# Antibody variants against a YdeI/OmpD-associated protein

The target is a bacterial protein of the YdeI/OmpD-associated family. Its site is mostly helical and mixes charged, polar and hydrophobic side chains.

Target sequence: MASTNRRDKNGRLKRKPVEMTPDIKQALESAGLRADFDHRPPHQRNEYVAWVTRADHPDIRAKRLNQMLDELGKGGLYMRADDPASRK

Starting antibody Fv: VH: EVQLVQSGAEVKKPGESLKISCKGSGYRFYIYLIGWVRQMPGKGLEWMGIIDVVLSSTRYSPSFQGQVTISADKSITTAYLQWSSLKASDTAMYYCARYSGNNKGGYWGQGTLVTVSS VL: DIVMTQTPLSSPVTLGQPASISCRSSQSLLDSDGETLLSWLQQRPGQPPRLLIYDASKRASGVPDRFSGSGAGTDFTLKISRVEAEDVGVYYCMQLFKTPYTFGGGTKVEIK

The predicted pose of the binder on its target:
Amino acid sequence: MASTNRRDKNGRLKRKPVEMTPDIKQALESAGLRADFDHRPPHQRNEYVAWVTRADHPDIRAKRLNQMLDELGKGGLYMRADDPASRK
Amino acid sequence: EVQLVQSGAEVKKPGESLKISCKGSGYRFYIYLIGWVRQMPGKGLEWMGIIDVVLSSTRYSPSFQGQVTISADKSITTAYLQWSSLKASDTAMYYCARYSGNNKGGYWGQGTLVTVSS
Amino acid sequence: DIVMTQTPLSSPVTLGQPASISCRSSQSLLDSDGETLLSWLQQRPGQPPRLLIYDASKRASGVPDRFSGSGAGTDFTLKISRVEAEDVGVYYCMQLFKTPYTFGGGTKVEIK
């Protein structure tokens, strides 16, 4: 069915994308930044979600989420580094 | 420019309710955390709690849990601090604060003096 | 709760001379992103608090370069290289590592 390409030519599982959690989805939509997120390259989108969800404290999770939203809102930033492709 | 403008001073009697406000402007209100801080006369700063406006969730200092309510209305970019029944010991200056992007305490309101006396 | 201990309680200083304020936390304020979640606030007489330093050592926008922060882990210092009359007030450290967020007890800087 639709999941058949999750394996490489040797039959090993490819690395799975990290799924967006309800709180990240709500945050993006509520901030009006869902389109900004969706226009980022797949690597950036996956890393943002993975980074937020790997937080080991609720306070750290909130900090990471707010940083992602701020960078999406400003444009031109990714994980505190320059990202020319997203400049507004 | 970023501004947090608080509601005016209040003079109340014990047992009365009160809701004070903190209106933000000059930024995306929605993506920042708003905290409340008490300063009793002649004393230091006490953190009361914080609201995550994006997630509509609050955290309270244990000293203030159940004593106050923190809320926000994103449509008018305003956070609130509310008492259902004031005590004389609630007499203090109250500040709201916004954290820049990662909880740094970067912007402060001008304060709201609350006086509770019989 | 993370306890923040400030010393001294009072720092009278001659105009133009340096001042140094110490803050100690009961546990490390270093987060898993490599940031040290310690801020320094200034409260001038009759005014709200104002952010001076964030992330232990970074000056906030508009803060004069005579203010500097240093330290890591649990020991932090705010320095004023040449105290001016407008620097009179109470200085607070604040940890933002874990709720409940907590303040030091404050240090009063005054001109002697």

All structures and outcomes here are computed, and none has been confirmed by experiment. Numbering is sequential along each chain. Each candidate is made from, and compared with, the baseline: the best design so far.

## Serine in place of light-chain Asp33

Light-chain Asp33, in CDR-L1, forms salt bridges with target Lys63 and Arg64, and both packs against and hydrogen-bonds to target Trp51. With serine, the candidate scores far below the baseline. No reliable pose emerges, probably because a neutral side chain cannot keep the salt bridges.

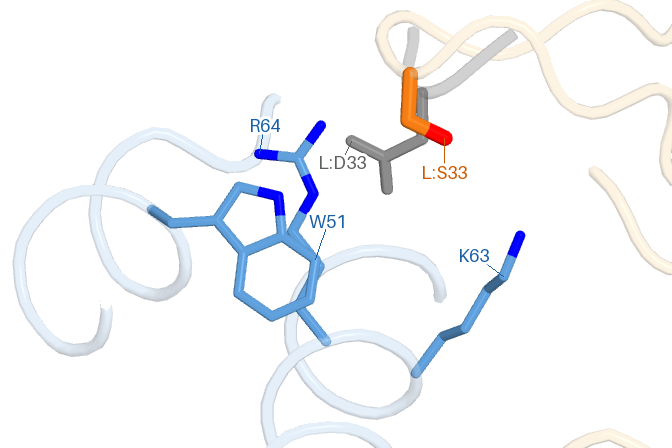
Serine (orange) in place of light-chain Asp33 (gray), with target Trp51, Lys63 and Arg64 (blue). Each close-up shows one of several predicted models, with close polar atoms joined by dashes; only those that persist from model to model count as bonds in the text.

## Phenylalanine in place of heavy-chain Leu33 and Asp52

Heavy-chain Leu33 (CDR-H1) and Asp52 (CDR-H2) only graze target Asn66 and Ala62, respectively. Phenylalanine at both positions is expected to enhance affinity greatly, and this candidate becomes the baseline. Both rings rest on target Ala62, and heavy-chain Phe33 also meets target Asn66. Heavy-chain Leu55 gains contact with target Gln26, and the heavy-chain Gly101 backbone bonds to target Asn66. The rings likely fill spare space, though this candidate cannot separate their contributions.

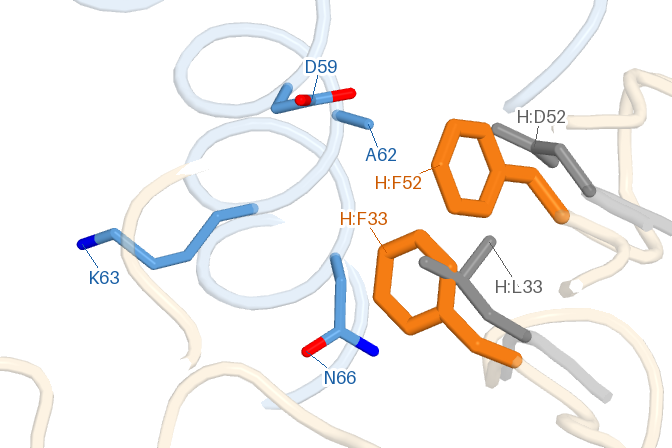
Phenylalanine in place of heavy-chain Leu33 and Asp52, with target Ala62 and Asn66.

## Arginine in place of light-chain Asp33

Light-chain Asp33 still engages target Trp51, Lys63 and Arg64. The predicted effect of arginine is strongly negative. The pose is uncertain, but the mutation presumably removes the salt bridges, as serine would, and adds repulsion.

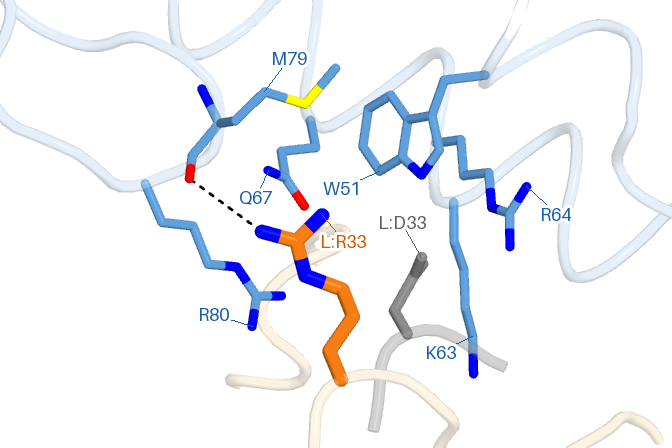
Arginine in place of light-chain Asp33, with target Trp51, Lys63, Arg64 and Arg80.

## Valine in place of heavy-chain Tyr32

In CDR-H1, Tyr32 lies against target Asn66 and hydrogen-bonds to target Asp70. Valine is expected to reduce affinity sharply. It scarcely reaches Asn66, and heavy-chain Ile31 also loses contact with Asp70. Valine seems to lack the necessary length and polar tip.

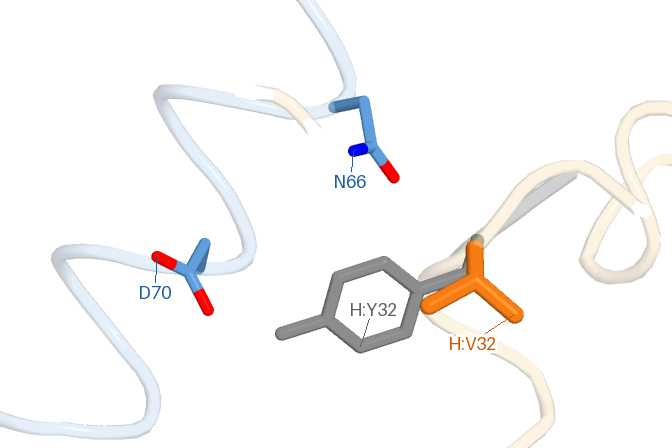
Valine in place of heavy-chain Tyr32, with target Asn66 and Asp70.

## Phenylalanine in place of heavy-chain Ile31

Heavy-chain Ile31 packs against target Leu69 and Asp70 while its backbone bonds to target Asn66. The phenylalanine candidate scores far below the baseline. Those contacts give way to others with target Ala31 and Leu33, suggesting that the ring does not fit where isoleucine sits.

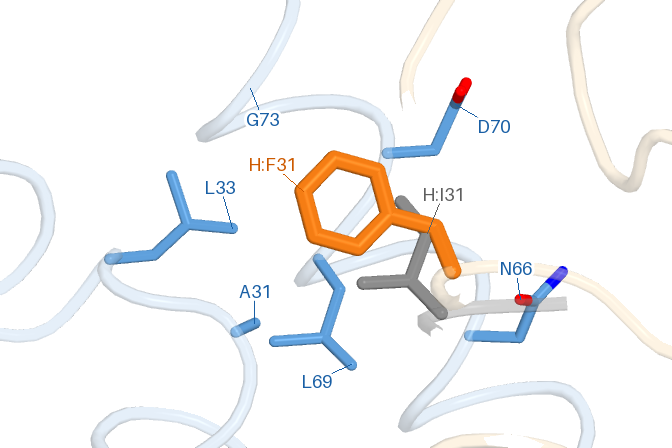
Phenylalanine in place of heavy-chain Ile31, with target Ala31, Leu33, Asn66, Leu69 and Asp70.

## Serine in place of heavy-chain Leu55

Leu55, in CDR-H2, leans on target Gln26 and Ala27. Serine has a large negative predicted effect. The complex cannot be placed with confidence; a small polar residue plausibly gives up hydrophobic packing against this helix.

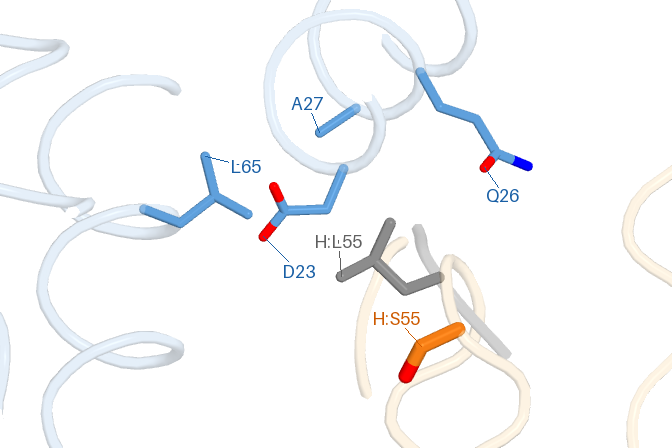
Serine in place of heavy-chain Leu55, with target Asp23, Gln26 and Ala27.

## Aspartate in place of light-chain Glu35

Glu35, in CDR-L1, forms salt bridges with target Lys63 and Arg80. Aspartate scores above the baseline and is carried forward. It keeps both bridges and packs against Lys63, while heavy-chain Arg59 reaches target Pro58 and light-chain Asp31 reaches target Ile60. The shorter acid may let the surfaces sit closer.

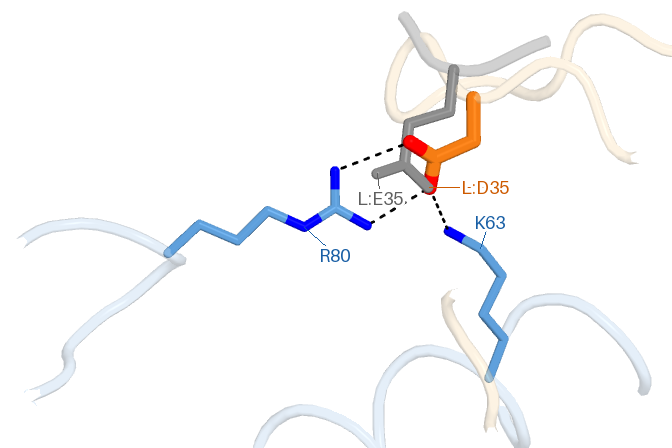
Aspartate in place of light-chain Glu35, with target Lys63 and Arg80.

## Valine in place of heavy-chain Tyr30

Tyr30, in CDR-H1, rests on target Ala31. The predicted effect of valine is positive, and it joins the baseline. That contact persists, while heavy-chain Arg28 leaves target Gly73 to meet target Leu33 and hydrogen-bond to the target Ala31 backbone. A smaller neighbour may give the arginine room to move.

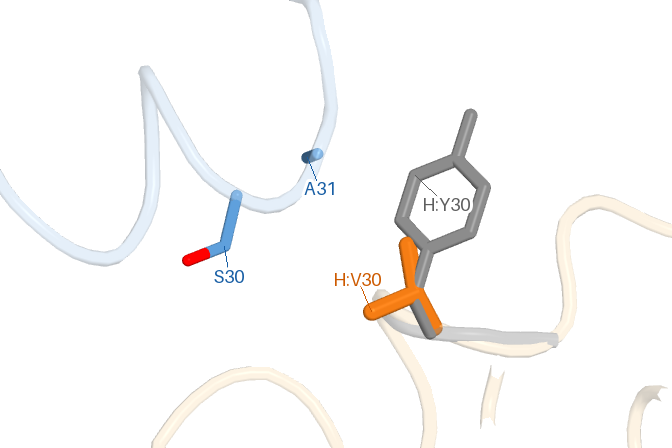
Valine in place of heavy-chain Tyr30, with target Ser30 and Ala31.

## Serine in place of heavy-chain Phe52

Heavy-chain Phe52 now covers target Ala62, Leu65 and Asn66. Serine is expected to reduce affinity. It makes no stable target contact, and heavy-chain Arg28 loses target Leu33, although heavy-chain Val54 gains target Leu69. The ring's packing therefore appears to matter in its own right.

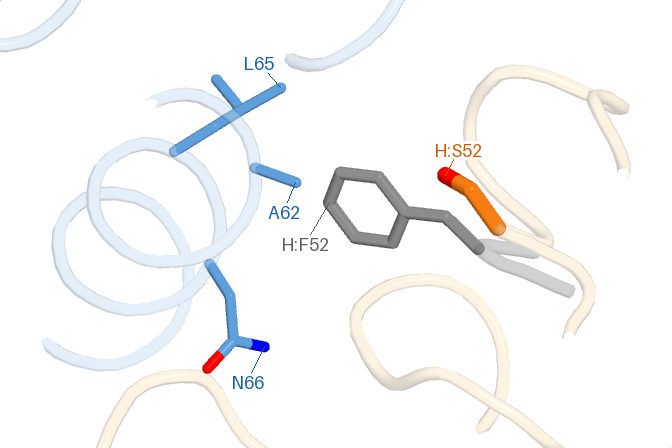
Serine in place of heavy-chain Phe52, with target Ala62, Leu65 and Asn66.

## Histidine in place of heavy-chain Ser100

Ser100, in CDR-H3, just brushes target Asn66. Histidine scores about level with the baseline and is not kept. Its contact is equally faint, so this side chain probably contributes little.

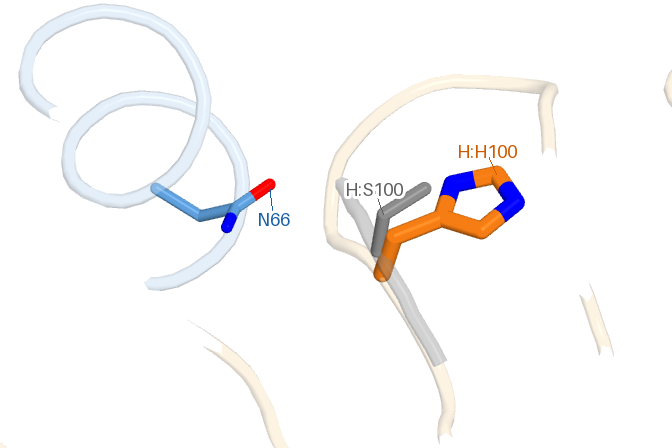
Histidine in place of heavy-chain Ser100, with target Asn66.

## Tryptophan in place of light-chain Phe97

Phe97, in CDR-L3, makes marginal contact with target Asp59 and Ile60. The predicted effect of tryptophan is neutral, so the baseline stands. The new ring meets target His57 and heavy-chain Tyr32 meets target Asn66, but light-chain Asp31 loses target Ile60. These changes may cancel.

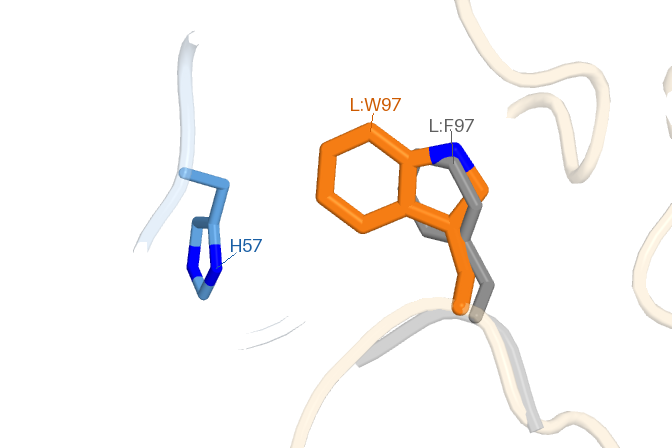
Tryptophan in place of light-chain Phe97, with target His57.

## Arginine in place of light-chain Asp31

Asp31, in CDR-L1, touches target Ile60 and forms a salt bridge with target Lys63. Arginine scores far below the baseline. It puts positive charge near target Lys63 and Arg80; light-chain Ser32 loses its bond to target Arg64, and light-chain Asp33 loses target Trp51. Repulsion likely displaces the loop, outweighing new contacts to Lys63 from heavy-chain Phe33 and light-chain Leu96.

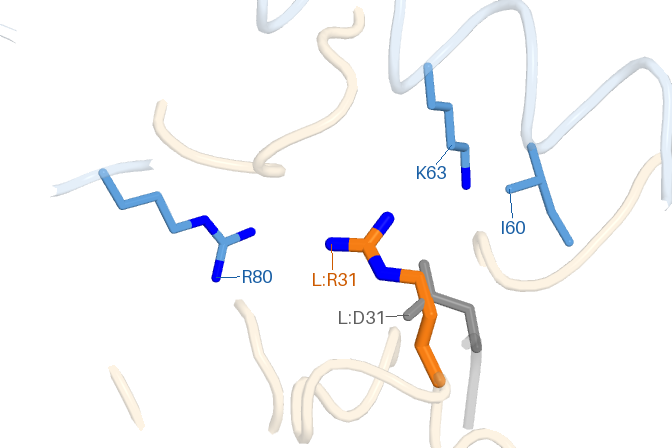
Arginine in place of light-chain Asp31, with target Ile60, Lys63 and Arg80.

## Histidine in place of heavy-chain Tyr32, isoleucine in place of heavy-chain Phe33

Heavy-chain Tyr32 hydrogen-bonds to target Asp70, and its neighbour Phe33 packs against target Ala62 and Asn66. Together, histidine and isoleucine are expected to reduce affinity. Histidine bonds to Asn66 instead, and isoleucine hardly reaches Ala62. Heavy-chain Arg28 and Phe52 lose target Ala31 and Asn66, respectively. Either mutation, or both, could be responsible.

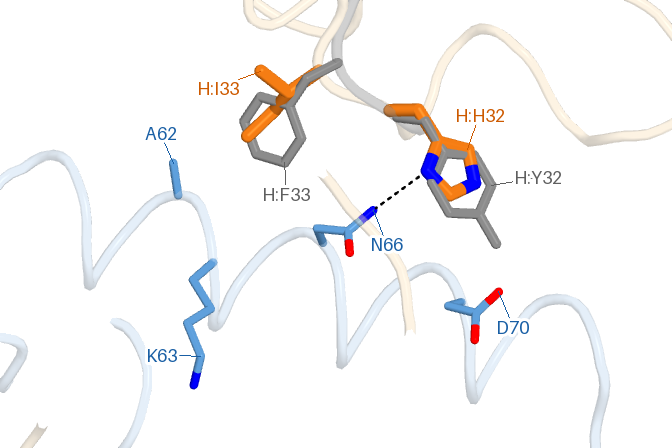
Histidine and isoleucine in place of heavy-chain Tyr32 and Phe33, with target Ala62, Asn66 and Asp70.

## Alanine in place of heavy-chain Gly101

Gly101, in CDR-H3, bonds to target Asn66 through its backbone. Alanine leaves predicted affinity essentially unchanged and is not adopted. The bond survives, and added packing against target Lys63 and Gln67 brings no gain, which the contacts do not explain.

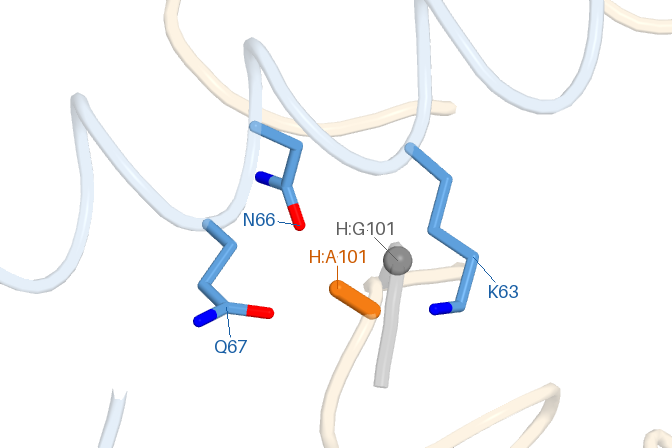
Alanine in place of heavy-chain Gly101, with target Lys63, Asn66 and Gln67.

## Tryptophan in place of heavy-chain Arg59

Arg59, in CDR-H2, forms a salt bridge with target Asp59. The tryptophan candidate roughly matches the baseline, which stays. The ring only skims target Ala62, light-chain Lys98 loses target His57, and heavy-chain Asn102 gains a hydrogen bond to target Arg80. The bridge may be dispensable, or its loss compensated.

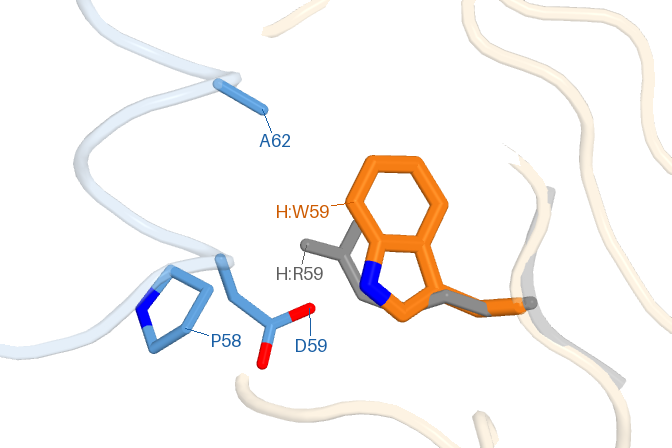
Tryptophan in place of heavy-chain Arg59, with target Pro58, Asp59 and Ala62.

## Tyrosine in place of heavy-chain Phe52

Heavy-chain Phe52 sits against target Ala62, Leu65 and Asn66. For tyrosine, the predicted effect is negative. It hydrogen-bonds to target Asp59 but retains packing only with Ala62, and heavy-chain Leu55 loses target Gln26 and Ala27. Accommodating the hydroxyl probably shifts the loop, costing packing as serine does.

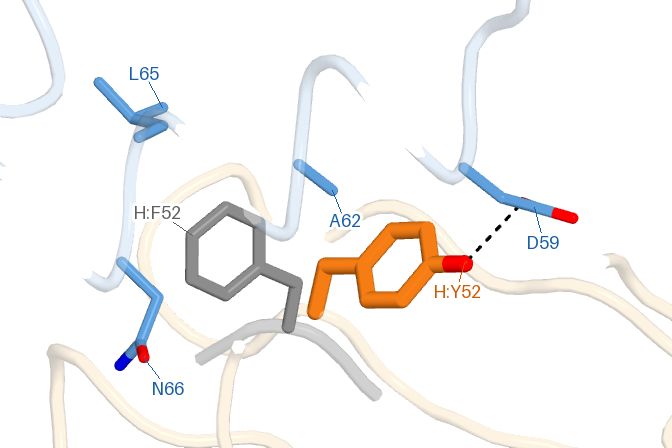
Tyrosine in place of heavy-chain Phe52, with target Asp59, Ala62, Leu65 and Asn66.

## The final design

The best design overall carries heavy-chain Val30, Phe33 and Phe52 with light-chain Asp35. It scores far above the start, and its interface is predicted with confidence.

Final sequence: VH: EVQLVQSGAEVKKPGESLKISCKGSGYRFVIYFIGWVRQMPGKGLEWMGIIFVVLSSTRYSPSFQGQVTISADKSITTAYLQWSSLKASDTAMYYCARYSGNNKGGYWGQGTLVTVSS VL: DIVMTQTPLSSPVTLGQPASISCRSSQSLLDSDGDTLLSWLQQRPGQPPRLLIYDASKRASGVPDRFSGSGAGTDFTLKISRVEAEDVGVYYCMQLFKTPYTFGGGTKVEIK

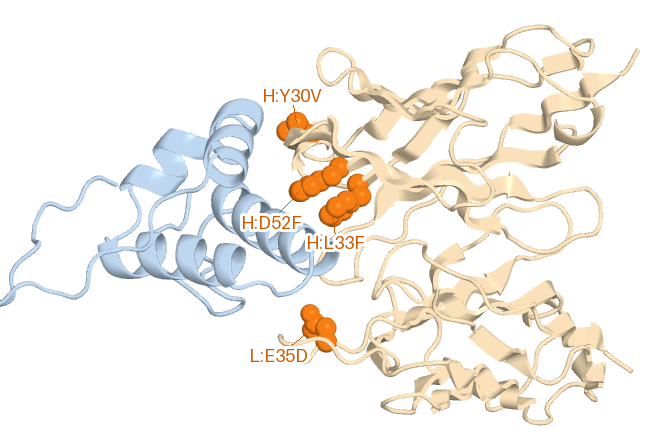
The whole final complex, with the target pale blue, the binder pale orange and side chains that differ from the start as orange spheres.

## What this target wants from a binder

The predictions favor an acidic CDR-L1, with aspartates at light-chain positions 31, 33 and 35 facing the basic patch of target Lys63, Arg64 and Arg80. They argue strongly against arginine at light-chain 31 or 33, and against serine at the latter.

On the heavy chain, they favor close packing against the target's helices: phenylalanines at 33 and 52 over target Ala62 and Asn66, isoleucine at 31, leucine at 55, a compact valine at 30, and tyrosine at 32 to reach target Asp70. Fit appears to matter more than bulk. The heavy-chain choices to avoid are serine at 52 or 55, tyrosine at 52, valine at 32, phenylalanine at 31, and histidine at 32 combined with isoleucine at 33.

Heavy-chain positions 59, 100 and 101 and light-chain position 97 each tolerate the one substitution tried, with no predicted gain.